Engineer: The target is a DUF600 domain-containing protein from Burkholderiaceae: MEFRRTLSSSGTTLAGNLIESREHMNQEIIPGADDIYPQLGQLIFDAIPEEFSIAWVRVEMIDDVSSCGMFYKKSSGRFQYLNVGLDDIEGKFAELRELFKKAGREPWTGATFRLSEDGEFSVDLTYDDISDFGRASERREVWIAKYLGENPAIDWR

The starting design is a 91-residue minibinder: DEDEEDLEEEIEEMEEYLEKMRKYLDKNGEEFLDSDDEDFEELQFFISKFSQYANTFFMAKNSKSADVKEQGLKIIEEFMDDYPDYFSLVQ

Where do they meet?

Analyst: Every structure and binding outcome here is computed, with nothing measured in an assay. The binder's second helix runs across the site, with Ile47 against target Trp156 and Arg157, Gln52 against target Ser137 and Arg140, and Met59 on the target strand from Val65 to Ser67. Target Phe133, in a loop, is surrounded by binder Thr56, Met59 and Ala60, along with Val68, Gln71 and Ile75 from the third helix.

Engineer: In which direction do S63P and V68R together shift affinity?

Analyst: Downward; predicted affinity drops sharply. Binder Ser63, in a loop, hydrogen-bonds to target Asp64, and Val68 rests on target Phe133. Proline removes the hydroxyl and restricts the backbone, while arginine brings charge to a nonpolar contact. Either could be responsible, but the variant has no reliable pose to inspect.

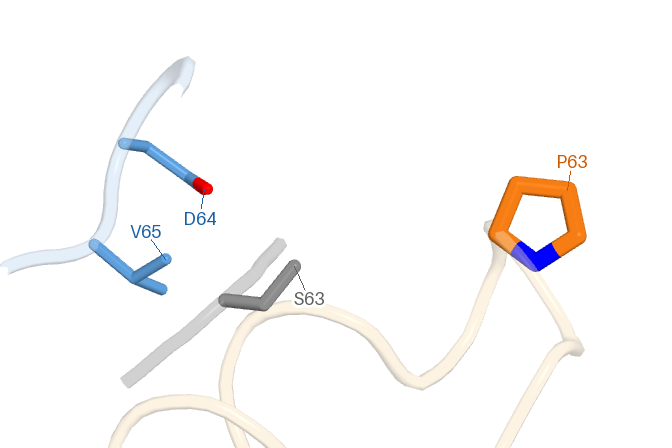
S63P laid onto the earlier pose, with the old side chain gray, the new one orange, and target Asp64 and Val65 blue. Dashes in these pictures mark polar contacts in a single prediction; the text goes by what most predictions agree on, which may be fewer bonds.

Engineer: Is T56S an improvement over the starting design?

Analyst: No, it's a predicted step backward. Binder Thr56 lies against target Phe133, and serine keeps its hydroxyl but lacks its methyl group. The new placement is uncertain, so I can only infer that the methyl helps enclose the ring.

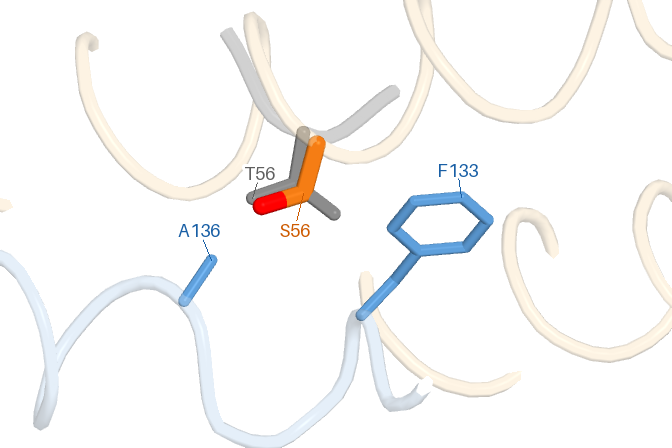
T56S beside target Phe133 and Ala136.

Engineer: After Q71I, does the binder hold the target more or less avidly?

Analyst: Less avidly, the prediction suggests. Binder Gln71 both touches target Phe133 and hydrogen-bonds to its backbone. Isoleucine's side chain cannot make that bond, which may explain the loss, though no dependable pose emerges.

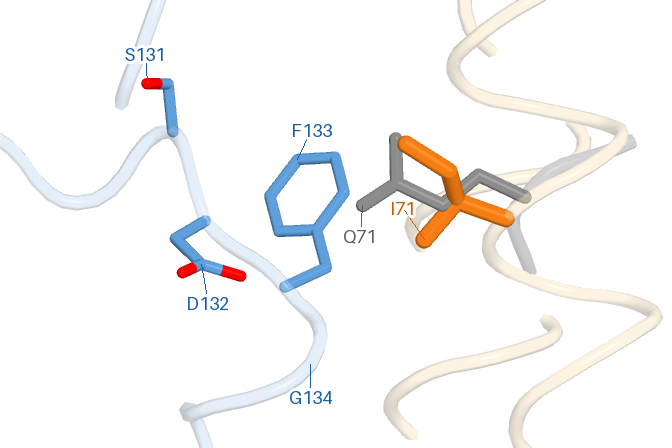
Q71I with the target loop from Ser131 to Gly134.

Engineer: If Q44F were built, would it beat the starting design?

Analyst: Probably not; it is predicted to fall short. Gln44, in the binder's second helix, only grazes target Trp156. An aromatic neighbour might seem to suit tryptophan, but the variant cannot be placed with confidence, and the faint original contact doesn't explain the loss.

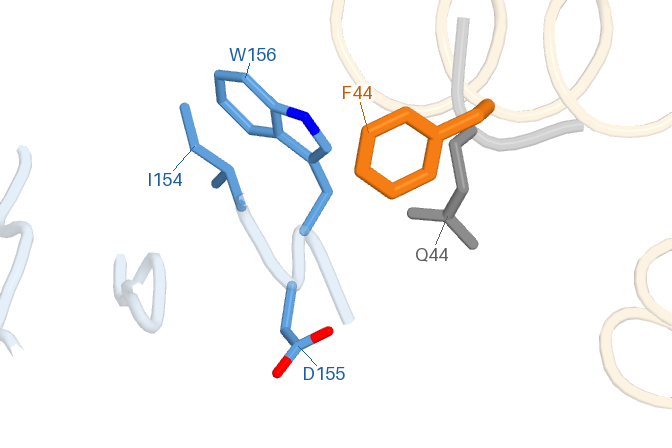
Q44F near target Ile154, Asp155 and Trp156.

Engineer: Suppose Y53M were present. Would this be a poorer binder?

Analyst: No, it is computed to be about as good. Tyr53, in the second helix, leans on target Ser137. Methionine finds no lasting contact, while binder Asn55 gains a hydrogen bond to target Asn83. The ring seems dispensable, but the starting design remains the best design so far.

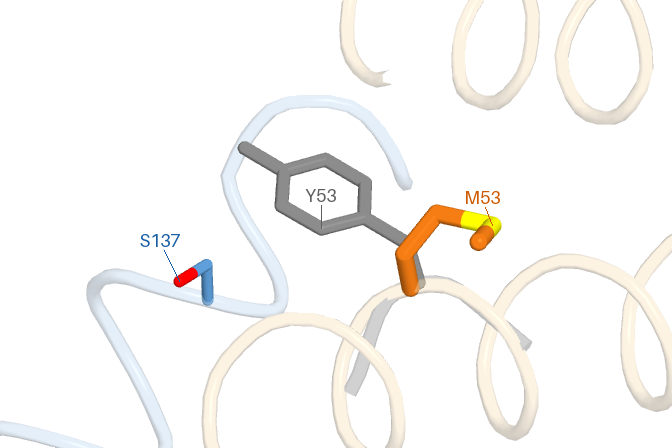
Y53M next to target Ser137.

Engineer: Does pairing S48G with Q52V help or hurt?

Analyst: It helps predicted binding, and both mutations carry forward. In the second helix, Gly48 loses serine's contact with target Trp156 but keeps the backbone hydrogen bond to target Arg140, which needs no side chain. Val52 gives up glutamine's hydrogen bond to that arginine, still touches it and target Ser137, and adds target Ala136. A compact nonpolar group may fit this target helix better, although neither mutation can be credited alone.

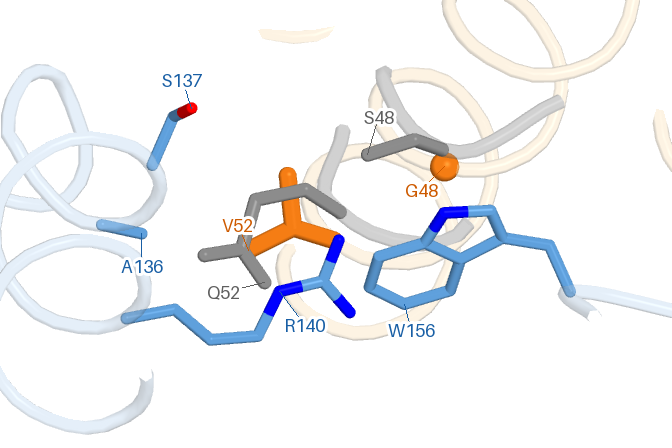
Q52V and S48G with target Ala136, Ser137, Arg140 and Trp156.

Engineer: Which way does affinity move with V52F and Q71L?

Analyst: Steeply downward, as modelled, with no trustworthy pose. Phenylalanine may be too large for the spot Val52 occupies against target Ala136, Ser137 and Arg140. Leucine, like isoleucine earlier, cannot replace Gln71's hydrogen bond to the backbone of target Phe133. Both could contribute.

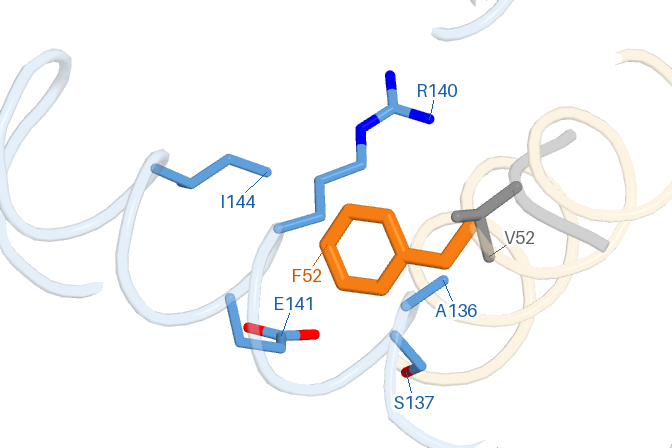
V52F among target Ala136, Ser137, Arg140, Glu141 and Ile144.

Engineer: Does M59T improve on the best design so far?

Analyst: No, it's a large step backward in predicted binding. Binder Met59 spans target Val65, Ser66, Ser67 and Phe133, whereas threonine reaches only Val65 and Ser66. Methionine's long, flexible side chain probably bridges the target's strand and loop in a way a short, branched one cannot.

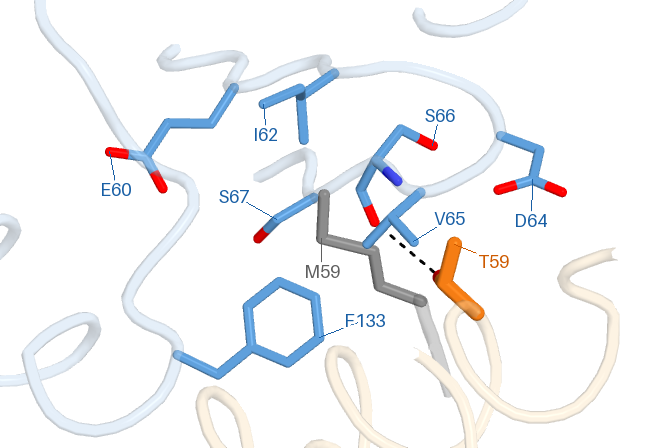
M59T facing target Val65, Ser66, Ser67 and Phe133.

Engineer: With V68L, is binding more or less avid?

Analyst: More avid, by the prediction, so Leu68 is kept. Both side chains contact target Phe133 from the third helix, and no new partner appears. Leucine reaches farther and generally suits a helix better than valine, so a closer fit or a steadier helix could explain the gain.

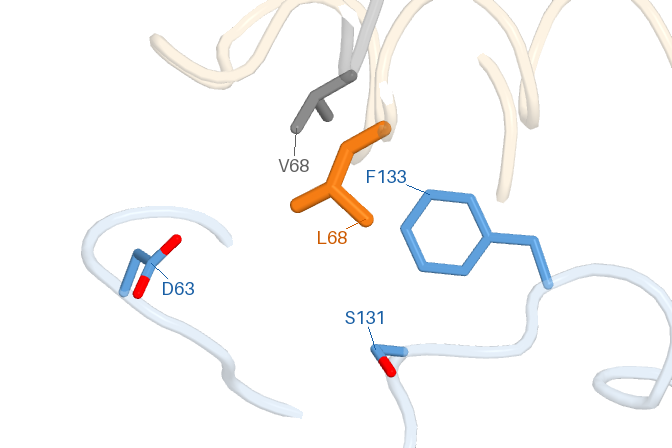
V68L with target Asp63, Ser131 and Phe133.

Engineer: Would a design with Q44G and L68M beat that one?

Analyst: Probably not; it is expected to bind less well. In the best design so far, binder Gln44 now lies against target Trp156 and hydrogen-bonds to its backbone, while glycine hardly reaches it. Met68 retains leucine's contact with target Phe133 and adds target Val65. Losing the glutamine is a plausible cause, though the two effects aren't separated.

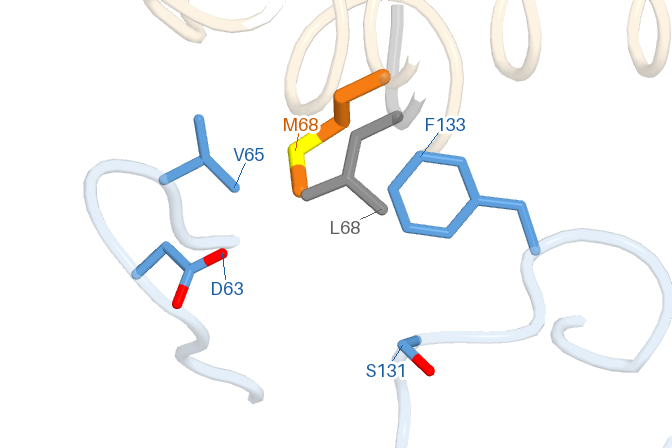
L68M near target Val65 and Phe133.

Engineer: Suppose Q44E and M59V were present. Would binding suffer?

Analyst: Yes, the modelled binder is far poorer. Glu44 trades the contacts with target Trp156 for a salt bridge to target Arg157. Val59 still touches target Val65, Ser66 and Ser67, as methionine does, but binder Asn55 loses its hydrogen bond to target Tyr81. Valine may fill the space less well despite having the same neighbours, and the new charge pair evidently doesn't make up for the losses.

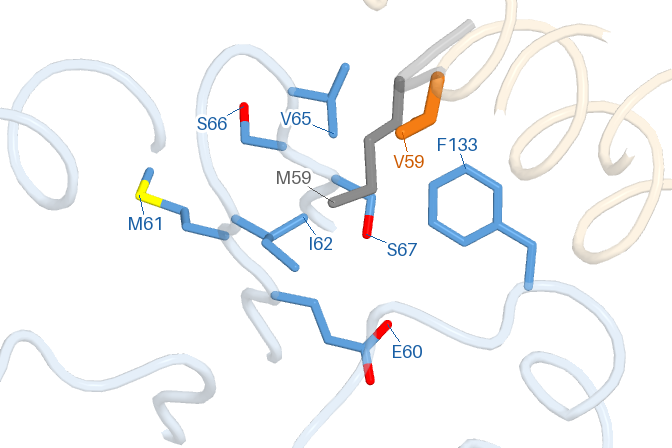
M59V alongside target Val65, Ser66, Ser67 and Phe133.

Engineer: Do K49H and M59I help or hurt?

Analyst: They hurt predicted binding badly, leaving the pose unresolved. Lys49, in the second helix, hydrogen-bonds to target Ser137, which the shorter histidine might not reach. Isoleucine is nonpolar like Met59, but branches near the backbone and may sit awkwardly on the target strand. Neither explanation is isolated here.

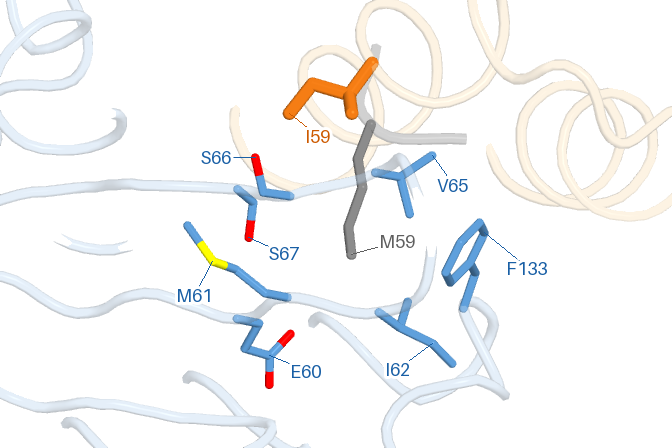
M59I with target Glu60, Val65, Ser66, Ser67 and Phe133.

Engineer: Where do V52K and M59Q send affinity?

Analyst: Far downward, according to the prediction. Lysine puts a long, positive side chain where Val52 meets target Arg140, inviting repulsion. Glutamine has roughly Met59's reach but brings a polar amide toward target Val65. Without a credible pose, both remain chemical inferences.

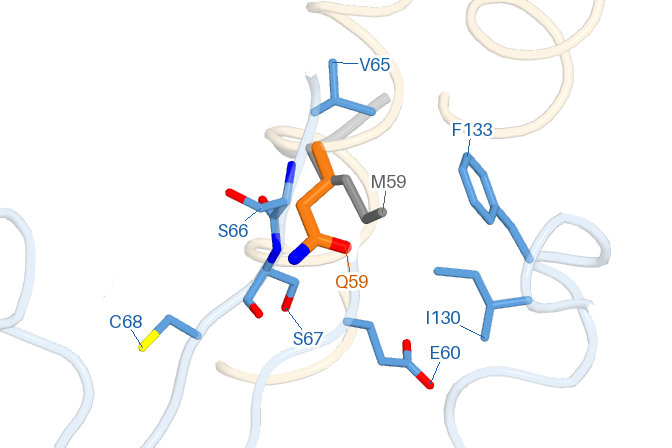
M59Q laid onto the earlier pose, near target Val65 to Cys68, Ile130 and Phe133.

Engineer: Is G29Y with I47M an improvement over the best design so far?

Analyst: Yes, a predicted improvement, and both are retained. Gly29, in the first helix, only brushes target Arg157, while tyrosine settles against it. Met47 keeps isoleucine's contacts with target Trp156 and Arg157. Aromatic rings pair well with arginine's flat, charged end, and methionine can mould itself to large neighbours, so the gain could come from either or both.

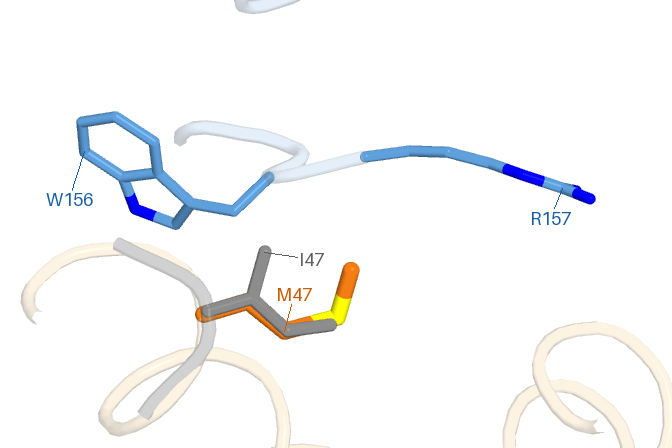
I47M against target Trp156 and Arg157.

Engineer: After M59F and K64F, does it bind more or less avidly?

Analyst: Much less avidly, as computed, and its placement is unclear. A rigid ring may not fit where Met59 lies between the target strand and Phe133. Binder Lys64, in a loop, hydrogen-bonds through its backbone to target Asp64. Phenylalanine could in principle keep that bond, but removes a positive charge near an acidic residue.

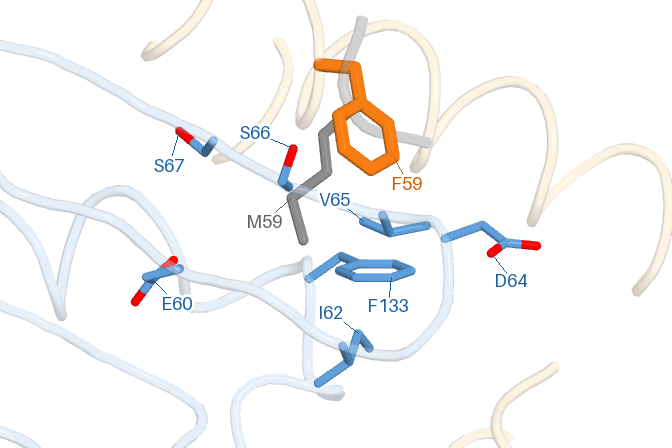
M59F amid target Asp64, Val65, Ser66, Ser67 and Phe133.

Engineer: Assuming N62R were built, would it beat the best design so far?

Analyst: Probably not; they are predicted to be even, so Asn62 stays. At the end of the second helix, it skims target Asp64 and Val65. Arginine gains a hydrogen bond to the backbone of target Ser66, but binder Lys64 loses its bond to target Asp64. The changes may cancel.

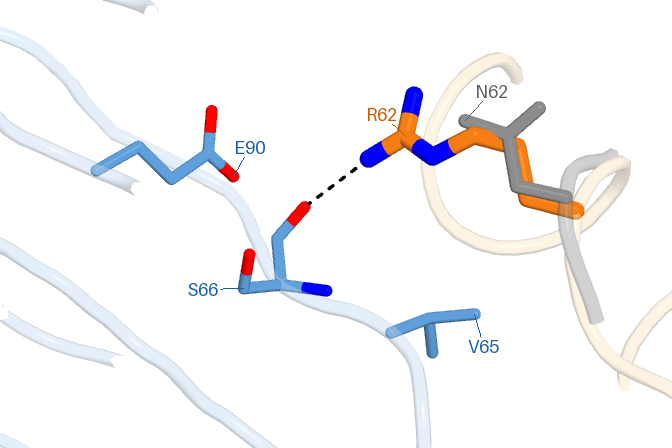
N62R with target Val65, Ser66 and Glu90.

Engineer: Suppose it carried N55E and Q71R. Would it become a poorer binder?

Analyst: Yes, a far poorer one in the prediction, and it adopts a different pose. Binder Asn55 hydrogen-bonds to target Tyr81 and Asn83, and Gln71 to the backbone of target Phe133. Neither replacement holds a consistent contact. Longer, charged side chains may be unable to reproduce the geometry of those neutral amides.

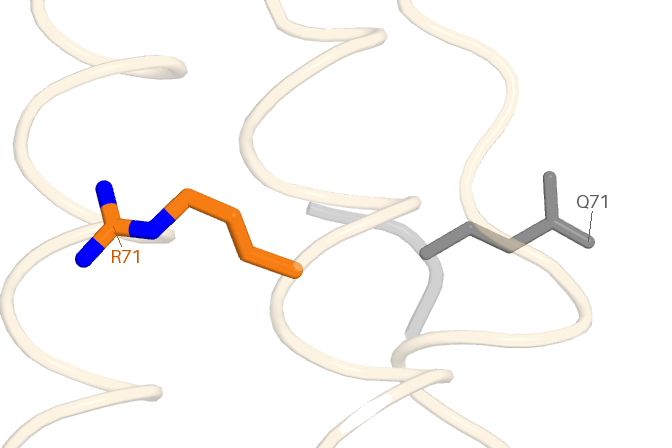
Q71R with the old binder laid onto the new pose, where no target residue is close enough to draw.

Engineer: Which design is best overall?

Analyst: The one carrying G29Y, I47M, S48G, Q52V and V68L. It is predicted to bind far better than the start, with a confidently modelled interface: DEDEEDLEEEIEEMEEYLEKMRKYLDKNYEEFLDSDDEDFEELQFFMGKFSVYANTFFMAKNSKSADLKEQGLKIIEEFMDDYPDYFSLVQ

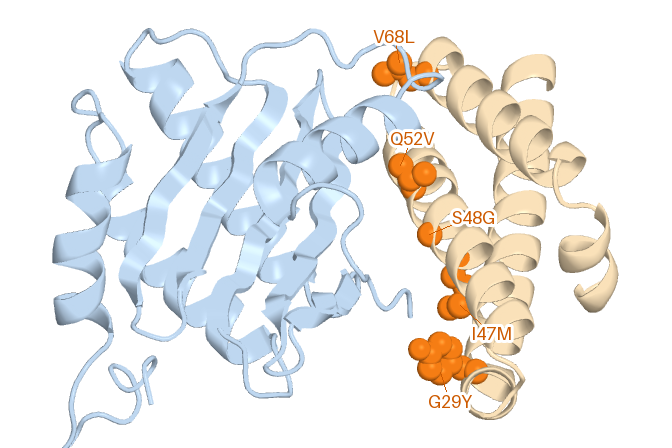
The final complex, with the target pale blue, the binder pale orange and side chains that differ from the start as orange spheres.

Engineer: What does this target want from a binder?

Analyst: The predictions favor a close enclosure of target Phe133 by binder Thr56, Met59, Ala60, Leu68 and Ile75, with Gln71 bonding to the target backbone. Binder position 59 appears to need a long, flexible, nonpolar side chain. Every design replacing that methionine fares far worse, though only threonine is tried alone.

Along the second helix, they favor Gly48 paired with compact Val52 near target Arg140, and neutral amides at binder positions 44 and 55, the first bonding to target Trp156 and the second to target Tyr81 and Asn83. Binder Tyr29 and Met47 together suit the patch around target Arg157, while binder positions 53 and 62 each tolerate the replacement tried.

They argue against trimming binder Thr56 to serine or replacing Gln44 or Gln71. On the less direct evidence of paired mutations, they also disfavor bulk or positive charge at binder position 52, charge at 55 or 68, and proline at 63 in the loop facing target Asp64.